A glutamate on a loop, beside a short run of strand residues and with lysines nearby, is the landmark of this binding site on the ChsH2 C-terminal OB-fold domain-containing protein from Chloroflexota. The binder was a 121-residue nanobody, and a script chose its substitutions. Every structure and binding outcome described here was computed, and none came from an experiment.

Target sequence: MINEYKNGLTKNRIIGALCPKCETKFLLPRPICNVCNNNNLEHIELSGKGVVIGFTQVAVVPTKMSKIGFSAENPYWTCIVALEEGINIPAVLNVTGIDSFKQPFIGMKVSAVFGRENRIYFEPI

Starting nanobody: QVQLQESGGGLVQAGGSLRLSCAASGRGFIVLRMGWYRQAPGKERELVATITIFDRTNYADSVRGRFTIARDNAKNTVYLQMNSLNPEDTAVYYCNALIVRLRTFPRYHYWGQGTQVTVSS

The two are predicted to dock like this:
Amino acid sequence: MINEYKNGLTKNRIIGALCPKCETKFLLPRPICNVCNNNNLEHIELSGKGVVIGFTQVAVVPTKMSKIGFSAENPYWTCIVALEEGINIPAVLNVTGIDSFKQPFIGMKVSAVFGRENRIYFEPI
Amino acid sequence: QVQLQESGGGLVQAGGSLRLSCAASGRGFIVLRMGWYRQAPGKERELVATITIFDRTNYADSVRGRFTIARDNAKNTVYLQMNSLNPEDTAVYYCNALIVRLRTFPRYHYWGQGTQVTVSS
Repeated sequence: MINEYKNGLTKNRIIGALCPKCETKFLLPRPICNVCNNNNLEHIELSGKGVVIGFTQVAVVPTKMSKIGFSAENPYWTCIVALEEGINIPAVLNVTGIDSFKQPFIGMKVSAVFGRENRIYFEPI
Repeated sequence: QVQLQESGGGLVQAGGSLRLSCAASGRGFIVLRMGWYRQAPGKERELVATITIFDRTNYADSVRGRFTIARDNAKNTVYLQMNSLNPEDTAVYYCNALIVRLRTFPRYHYWGQGTQVTVSS
């Protein structure tokens, strides 16, 4: 299950699961629905489109992020994105403002971008 | 808390049209998807149509081409235009909304009270 998710990411696809009995959707492929205990779940491709429902600015950056230029003087954003399917994904939010005033806001529409190292981050639509 | 108010049901002759509307009211949430389900007497509730915050639609095969779902994002309102109605469309129509609450981020399905649609032959 986790390997199928990771393989999907290498192909720019987000693979989740759908329980056809209760219609609950999950981020990762899984054998059993933990809402209704149905054991026949379908693998589905998630849209990667959603809205920001929370965000924070990271100024004390990990070594990995400092190597690509982030710092206390150039911080980056993290967010929680609610996909249109009702699944929450925590991720880096890459807000490349055309204006110097652009900041994340609750309800900002975003789409998934697949980075190196099998990571999802989000960008404004 | 979220409240859903349906309107637009009623009695119509076969071949006629109705337009249902559903408005979501309340604070502290974002509506990810809205739609309509229906339930005829003695039958299970079934999907009719859904539309997401990105305007992606899904229709049951039985209504495809006859029904159109649309959303007004500014009013948190969904509309179902129902054309070429036949007696088999007779049911209670329920609005459904998939929302995320902004404080704790759980997803919830909310249901309206239902509106009766009756199609006479």

Residues are numbered sequentially along each chain, without an antibody numbering scheme. In the starting model, the nanobody's CDR2 gathered around that glutamate, the target's E84. CDR1 rested on the target's V51 and A82, while CDR3 reached from the target's I53 across to G86 and N88. Each mutant was compared with the parent sequence, meaning the best design up to that point. All substitutions were in the nanobody.

The first mutant was L32R/R56K/L102H. In CDR1, L32 had rested on the target's A82. In CDR2, R56 had formed a salt bridge with target E84 while lying against K49, and in CDR3, L102 had touched target I53 and I106. Predicted binding was greatly reduced. No reliable pose emerged, though placing polar side chains at two hydrophobic contacts was a plausible cause.

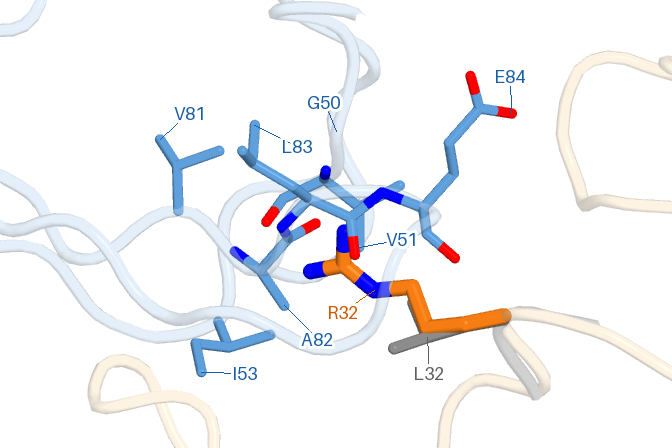
L32R, with the mutant laid onto the parent's pose near target V51, A82 and E84; the old side chain is gray, the new one orange and the target blue. Dashes in these pictures mark polar contacts in a single prediction; a bond that most other predictions lack is treated as absent in the text.

Next came R33K/F105H/R107H. R33 in CDR1 had sat near the target's like-charged K25. In CDR3, F105 had touched target I53 and I80 and made a backbone hydrogen bond to N88, while R107 had lain against G86 and hydrogen bonded to the target backbone at K25 and G86. The predicted effect was strongly positive, and this became the parent sequence.

K33 remained near target K25. H105 gave up I80 but kept the other contacts and added a hydrogen bond to the target's I53 backbone. H107 settled along target G86, I87 and N88, hydrogen bonding to N88. A compact ring may have suited that stretch better than a long cation, although no single substitution could be credited.

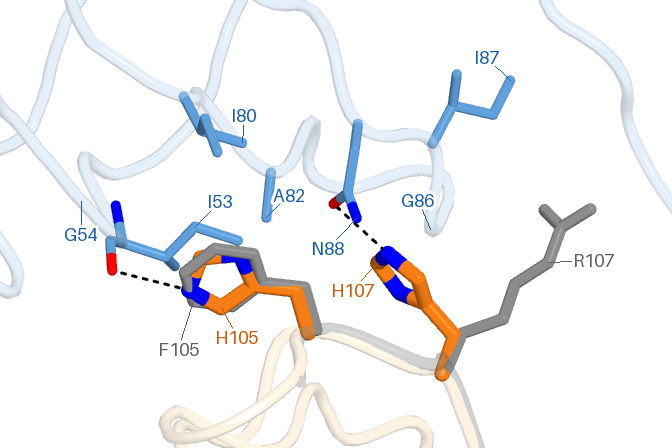
R107H and F105H beside target I53, I80, G86, I87 and N88.

In R56Y/L102I, the arginine being replaced now bridged to both E84 and E85 of the target, and the leucine still touched target I53 and I106. Predicted binding fell sharply. Y56 lay against target K49 and E84 and hydrogen bonded to K49, but could form no salt bridges. I102 reached only I106. Lost charge pairing, thinner hydrophobic contact or both could have been responsible.

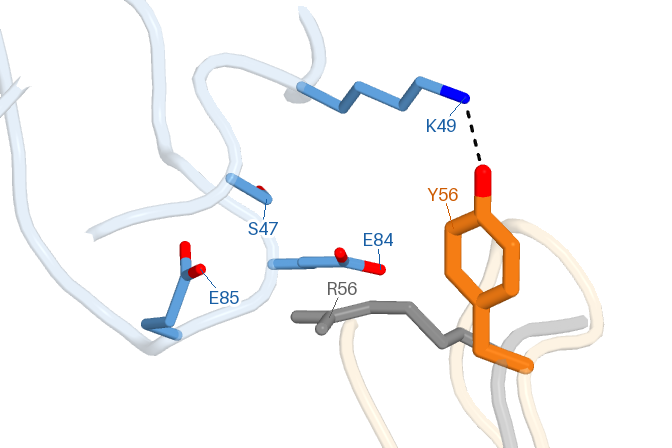
R56Y among target S47, K49, E84 and E85.

L32F/I53L/L98E altered the leucine on target A82, the CDR2 isoleucine that made a backbone hydrogen bond to target K109, and a CDR3 leucine that only grazed target E84, E85 and G86. The predicted effect was strongly negative. The complex could not be modelled with confidence. Phenylalanine may have crowded A82, and the new glutamate may have been repelled by the target's acidic loop.

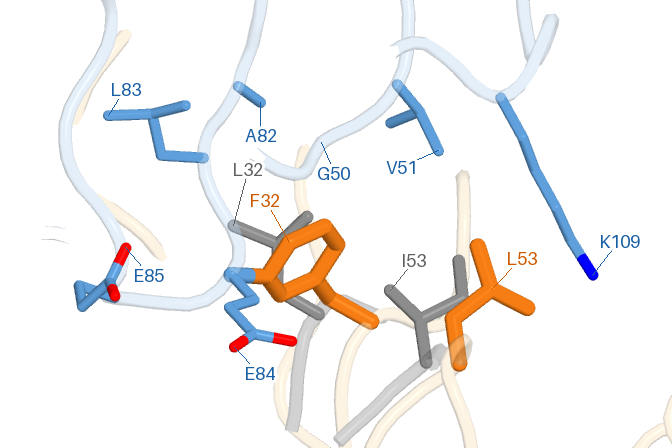
L32F and I53L near target V51, A82, E84 and K109.

I30N/H105V replaced the CDR1 isoleucine resting on target V51 and the histidine bonded to target I53 and N88. Predicted binding dropped steeply, leaving no dependable pose. Asparagine is a poor partner for a valine, and valine lacks both the ring and the polar atoms of histidine, so either change might have hurt.

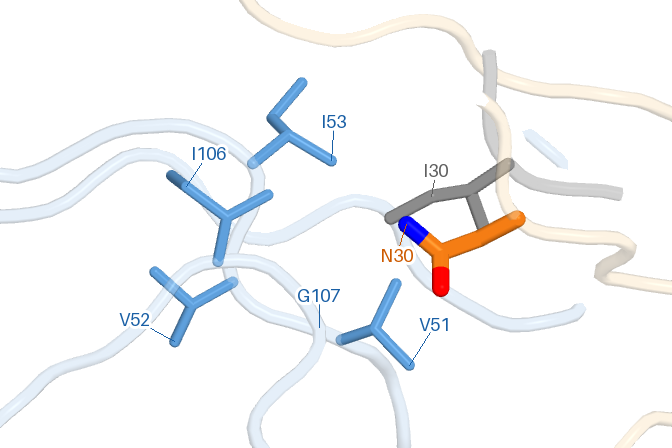
I30N beside target V51, V52, I53 and I106.

F54I/H105F/H107N changed both CDR3 histidines, which held the target's I53 and its G86 to N88 stretch. It also replaced F54 in CDR2, which had spread across target K49, G50, E84, K109 and I125. Predicted binding was reduced.

I54 no longer reached target G50 or I125, although the nanobody's I53 gained contact with V51. F105 regained target I80 at the expense of the hydrogen bond to I53. N107 hydrogen bonded to G86 and N88 but no longer lay against I87 and N88. Reduced surface coverage at 54 and 107 was a likely cost.

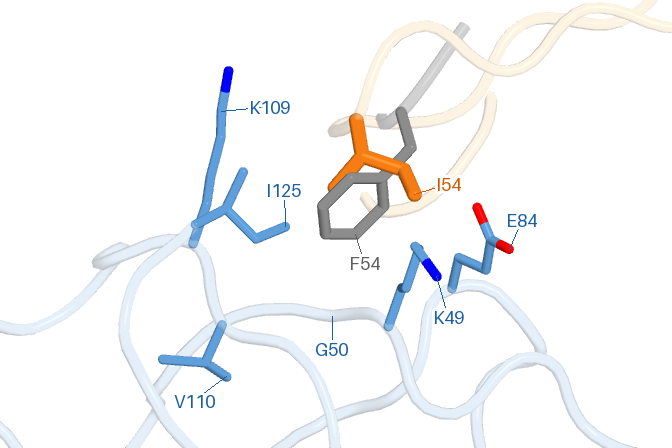
F54I among target K49, G50, E84, K109 and I125.

I53A/L98A trimmed two nanobody side chains, one at the backbone link to target K109 and the other at the edge of the acidic loop. For this pair, the predicted effect was heavily negative. A53 kept the hydrogen bond, A98 had no stable target contact, and R56 lost its bridge to target E85 while moving against E84. These shifts seemed small for such a loss, so the larger side chains may also have supported the nanobody's loops.

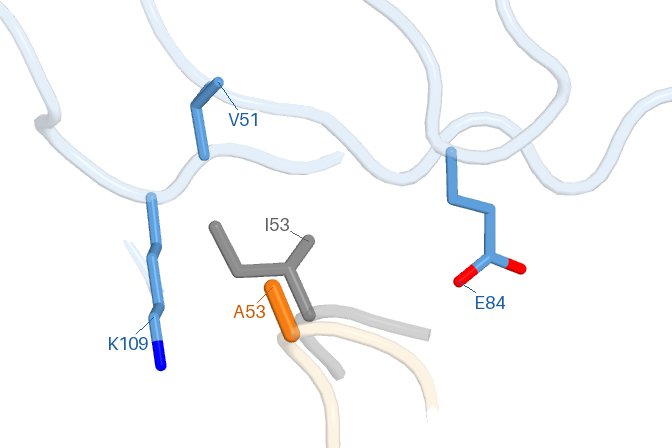
I53A near target V51, E84 and K109.

I30Q/F54H swapped the isoleucine on target V51 and the phenylalanine spanning target K49 to I125. Predicted binding was much reduced, and no convincing pose was found. Both substitutions made a nonpolar contact more polar, which may have made those surfaces harder to bury.

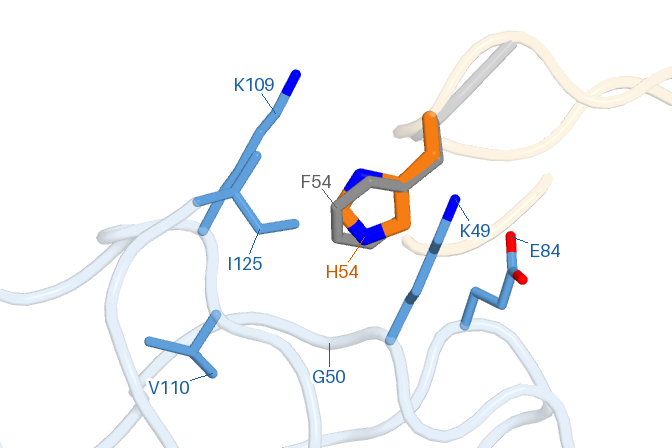
F54H, with the mutant laid onto the parent's pose, near target K49, G50, E84, K109 and I125.

L32I/L98P revisited the leucines next to target A82 and the E84 to G86 loop. The result was a large fall in predicted binding, with no trustworthy pose to inspect. Proline removes a backbone hydrogen bond donor and could have distorted the base of CDR3, but the isoleucine's share of the loss was unknown.

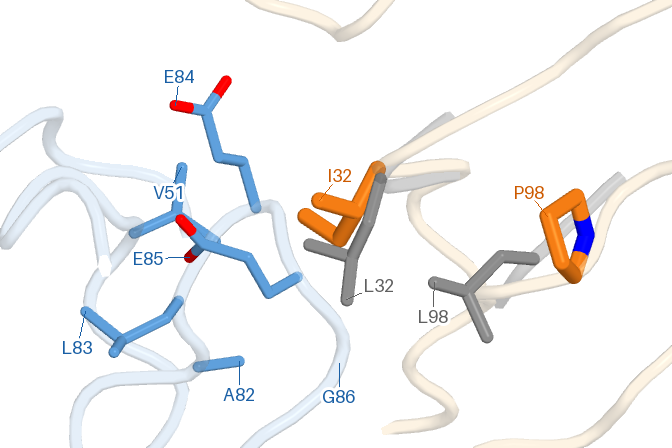
L32I and L98P, with the mutant laid onto the parent's pose, near target A82, E84, E85 and G86.

R101N/P106R changed two CDR3 residues that had no persistent contact with the target. Predicted binding improved, and the mutant took over as the parent sequence. Neither new residue made a lasting contact either, so the contacts did not explain the gain. A change in the loop's preferred shape was one possibility.

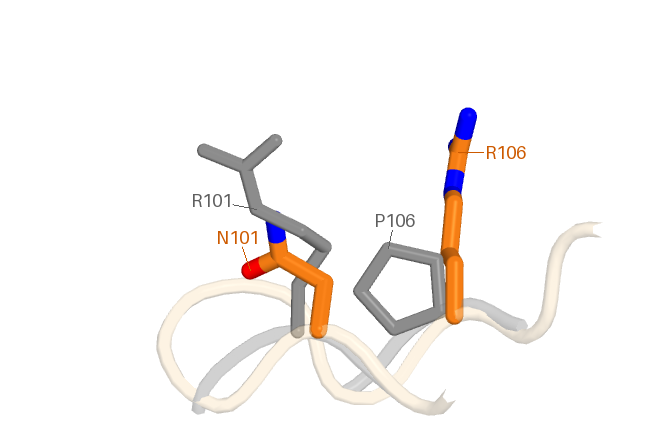
R101N and P106R, with no target residue close enough to draw.

L32V/H107F replaced the leucine on target A82 and the histidine that lay along target G86 to N88 and hydrogen bonded to N88. Predicted binding was essentially unchanged, so the parent sequence stayed. V32 left A82 and merely brushed target L83 and E84. F107 lost the hydrogen bond but covered the same stretch and reached A82 as well. The ring may have made up for the shorter valine.

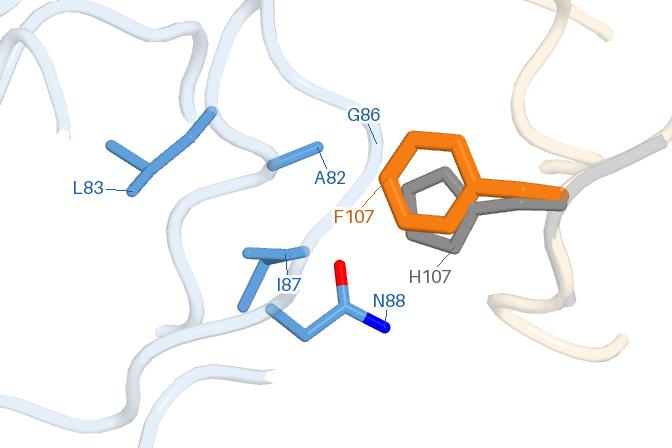
H107F beside target A82, G86, I87 and N88.

H105F/R106A exchanged the histidine on target I53 and N88, along with the neighboring arginine, which had no steady partner. The predicted effect was neutral. F105 again traded the hydrogen bond to target I53 for contact with I80 and kept its backbone bond to N88, while A106 stayed free. Either ring appeared to serve at 105, suggesting that F105H alone had not driven the earlier gain.

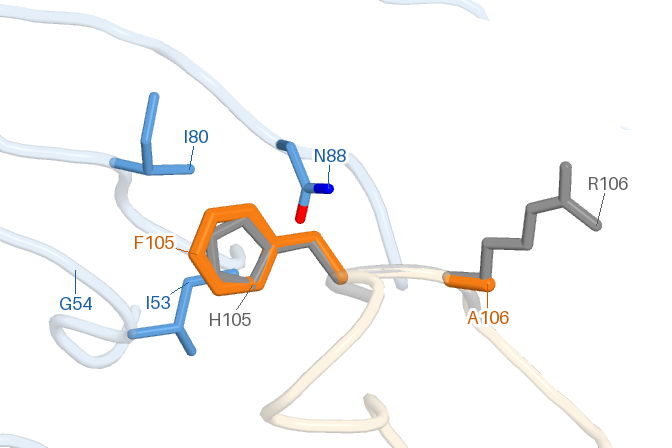
H105F and R106A near target I53, G54, I80 and N88.

F54H/L98M changed the phenylalanine on the target's K49, G50, E84, K109 and I125, together with the leucine skimming the acidic loop. Predicted binding was reduced by a wide margin. Yet H54 kept all those neighbors and added a hydrogen bond to the G50 backbone, and M98 pressed against target E85 and G86. The nanobody's I53 gained target V51, while R56 gained K49 but lost its bridge to E85. That lost bridge, or the cost of burying a polar ring, may have outweighed the additions.

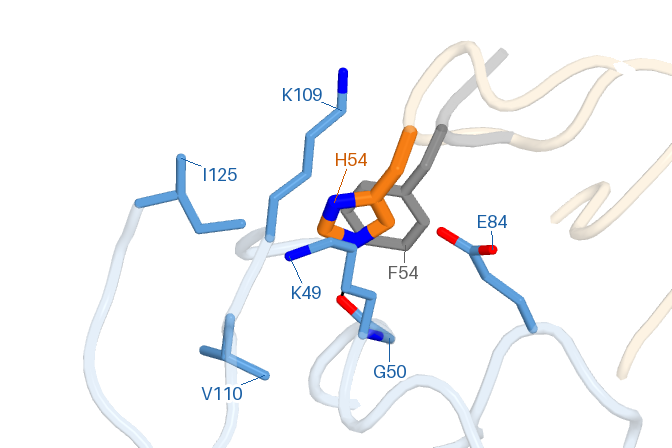
F54H among target K49, G50, E84, K109 and I125.

L32N/F54R altered the contact with target A82 and the broad contact between target K49 and K109. Here the predicted effect was severely negative, and modelling gave no credible pose. Both sites lost a hydrophobic side chain, and the arginine may have been repelled by the flanking lysines.

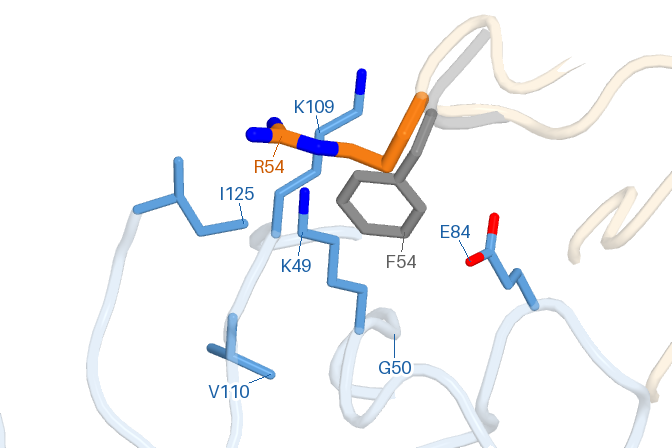
F54R, with the mutant laid onto the parent's pose, near target K49, E84 and K109.

F54N/R56S/H107R replaced that same phenylalanine, the arginine paired with target E84 and E85, and the histidine along target G86 to N88. Predicted binding declined drastically. The nanobody adopted a different pose, with N54 against target E73 and neither S56 nor R107 in steady contact. Removing the ring and the salt bridges together probably left CDR2 too little to hold the original site.

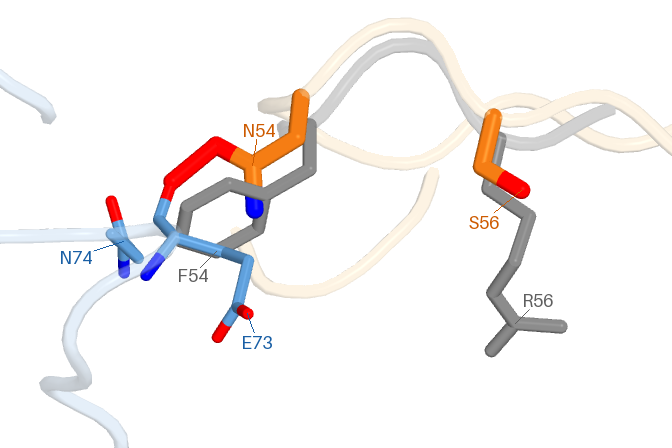
F54N and R56S, with the parent laid onto the new pose, near target E73 and N74.

N101D/R106A changed two CDR3 residues that lacked stable target partners. Predicted binding held about level. The replacements also stayed out of steady contact, so the earlier gain at these positions apparently needed neither asparagine nor arginine specifically. Losing the original R101 or P106 may have mattered more.

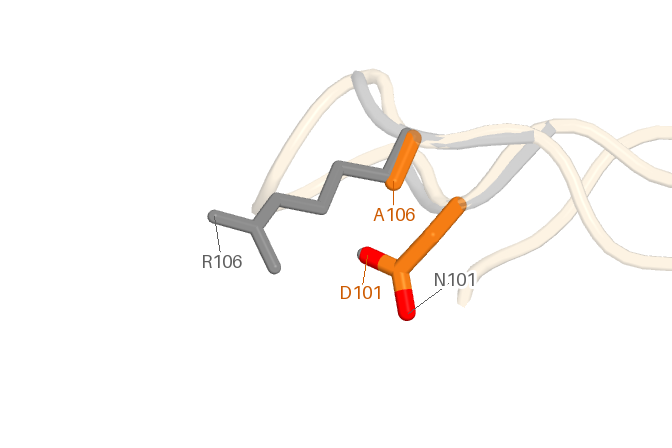
N101D and R106A, with no target residue near enough to be shown.

The best design overall carried R33K/R101N/F105H/P106R/R107H. Its predicted binding was greatly improved over the start, and its interface was modelled with confidence.

Final nanobody: QVQLQESGGGLVQAGGSLRLSCAASGRGFIVLKMGWYRQAPGKERELVATITIFDRTNYADSVRGRFTIARDNAKNTVYLQMNSLNPEDTAVYYCNALIVNLRTHRHYHYWGQGTQVTVSS

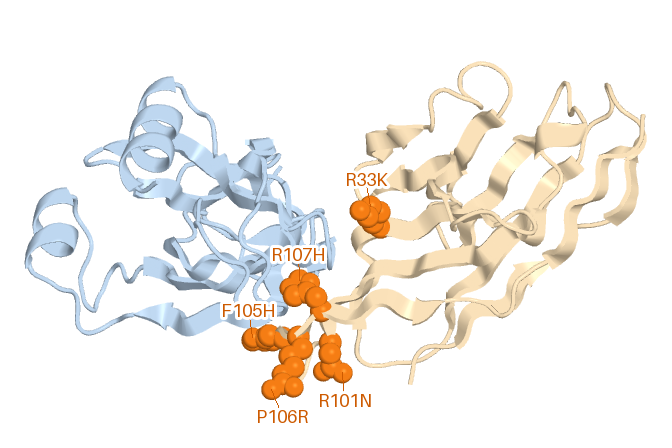
The whole final complex, with the target pale blue, the nanobody pale orange and side chains that differ from the start as orange spheres.

Because substitutions always came in groups, the preferences at single positions remain inferences. In CDR2, the predictions favored phenylalanine at 54 between the target's K49 and K109, arginine at 56 for target E84 and E85, and T52 and I53 left in place against target E84 and K109. They also favored hydrophobic cover for the target's V51, A82, I53 and I106, supplied by the nanobody's I30, L32, V100 and L102. In CDR3, histidine or phenylalanine suited 105 against target I53, and histidine suited 107 along target G86 to N88, with phenylalanine tolerated there alongside V32. Positions 101 and 106 accepted some variety.

The predictions argued against polar residues at nanobody positions 30, 32, 54 and 102, and against giving up R56. They also argued for keeping L98: despite its light contact with the target, every mutant that replaced it had far weaker predicted binding.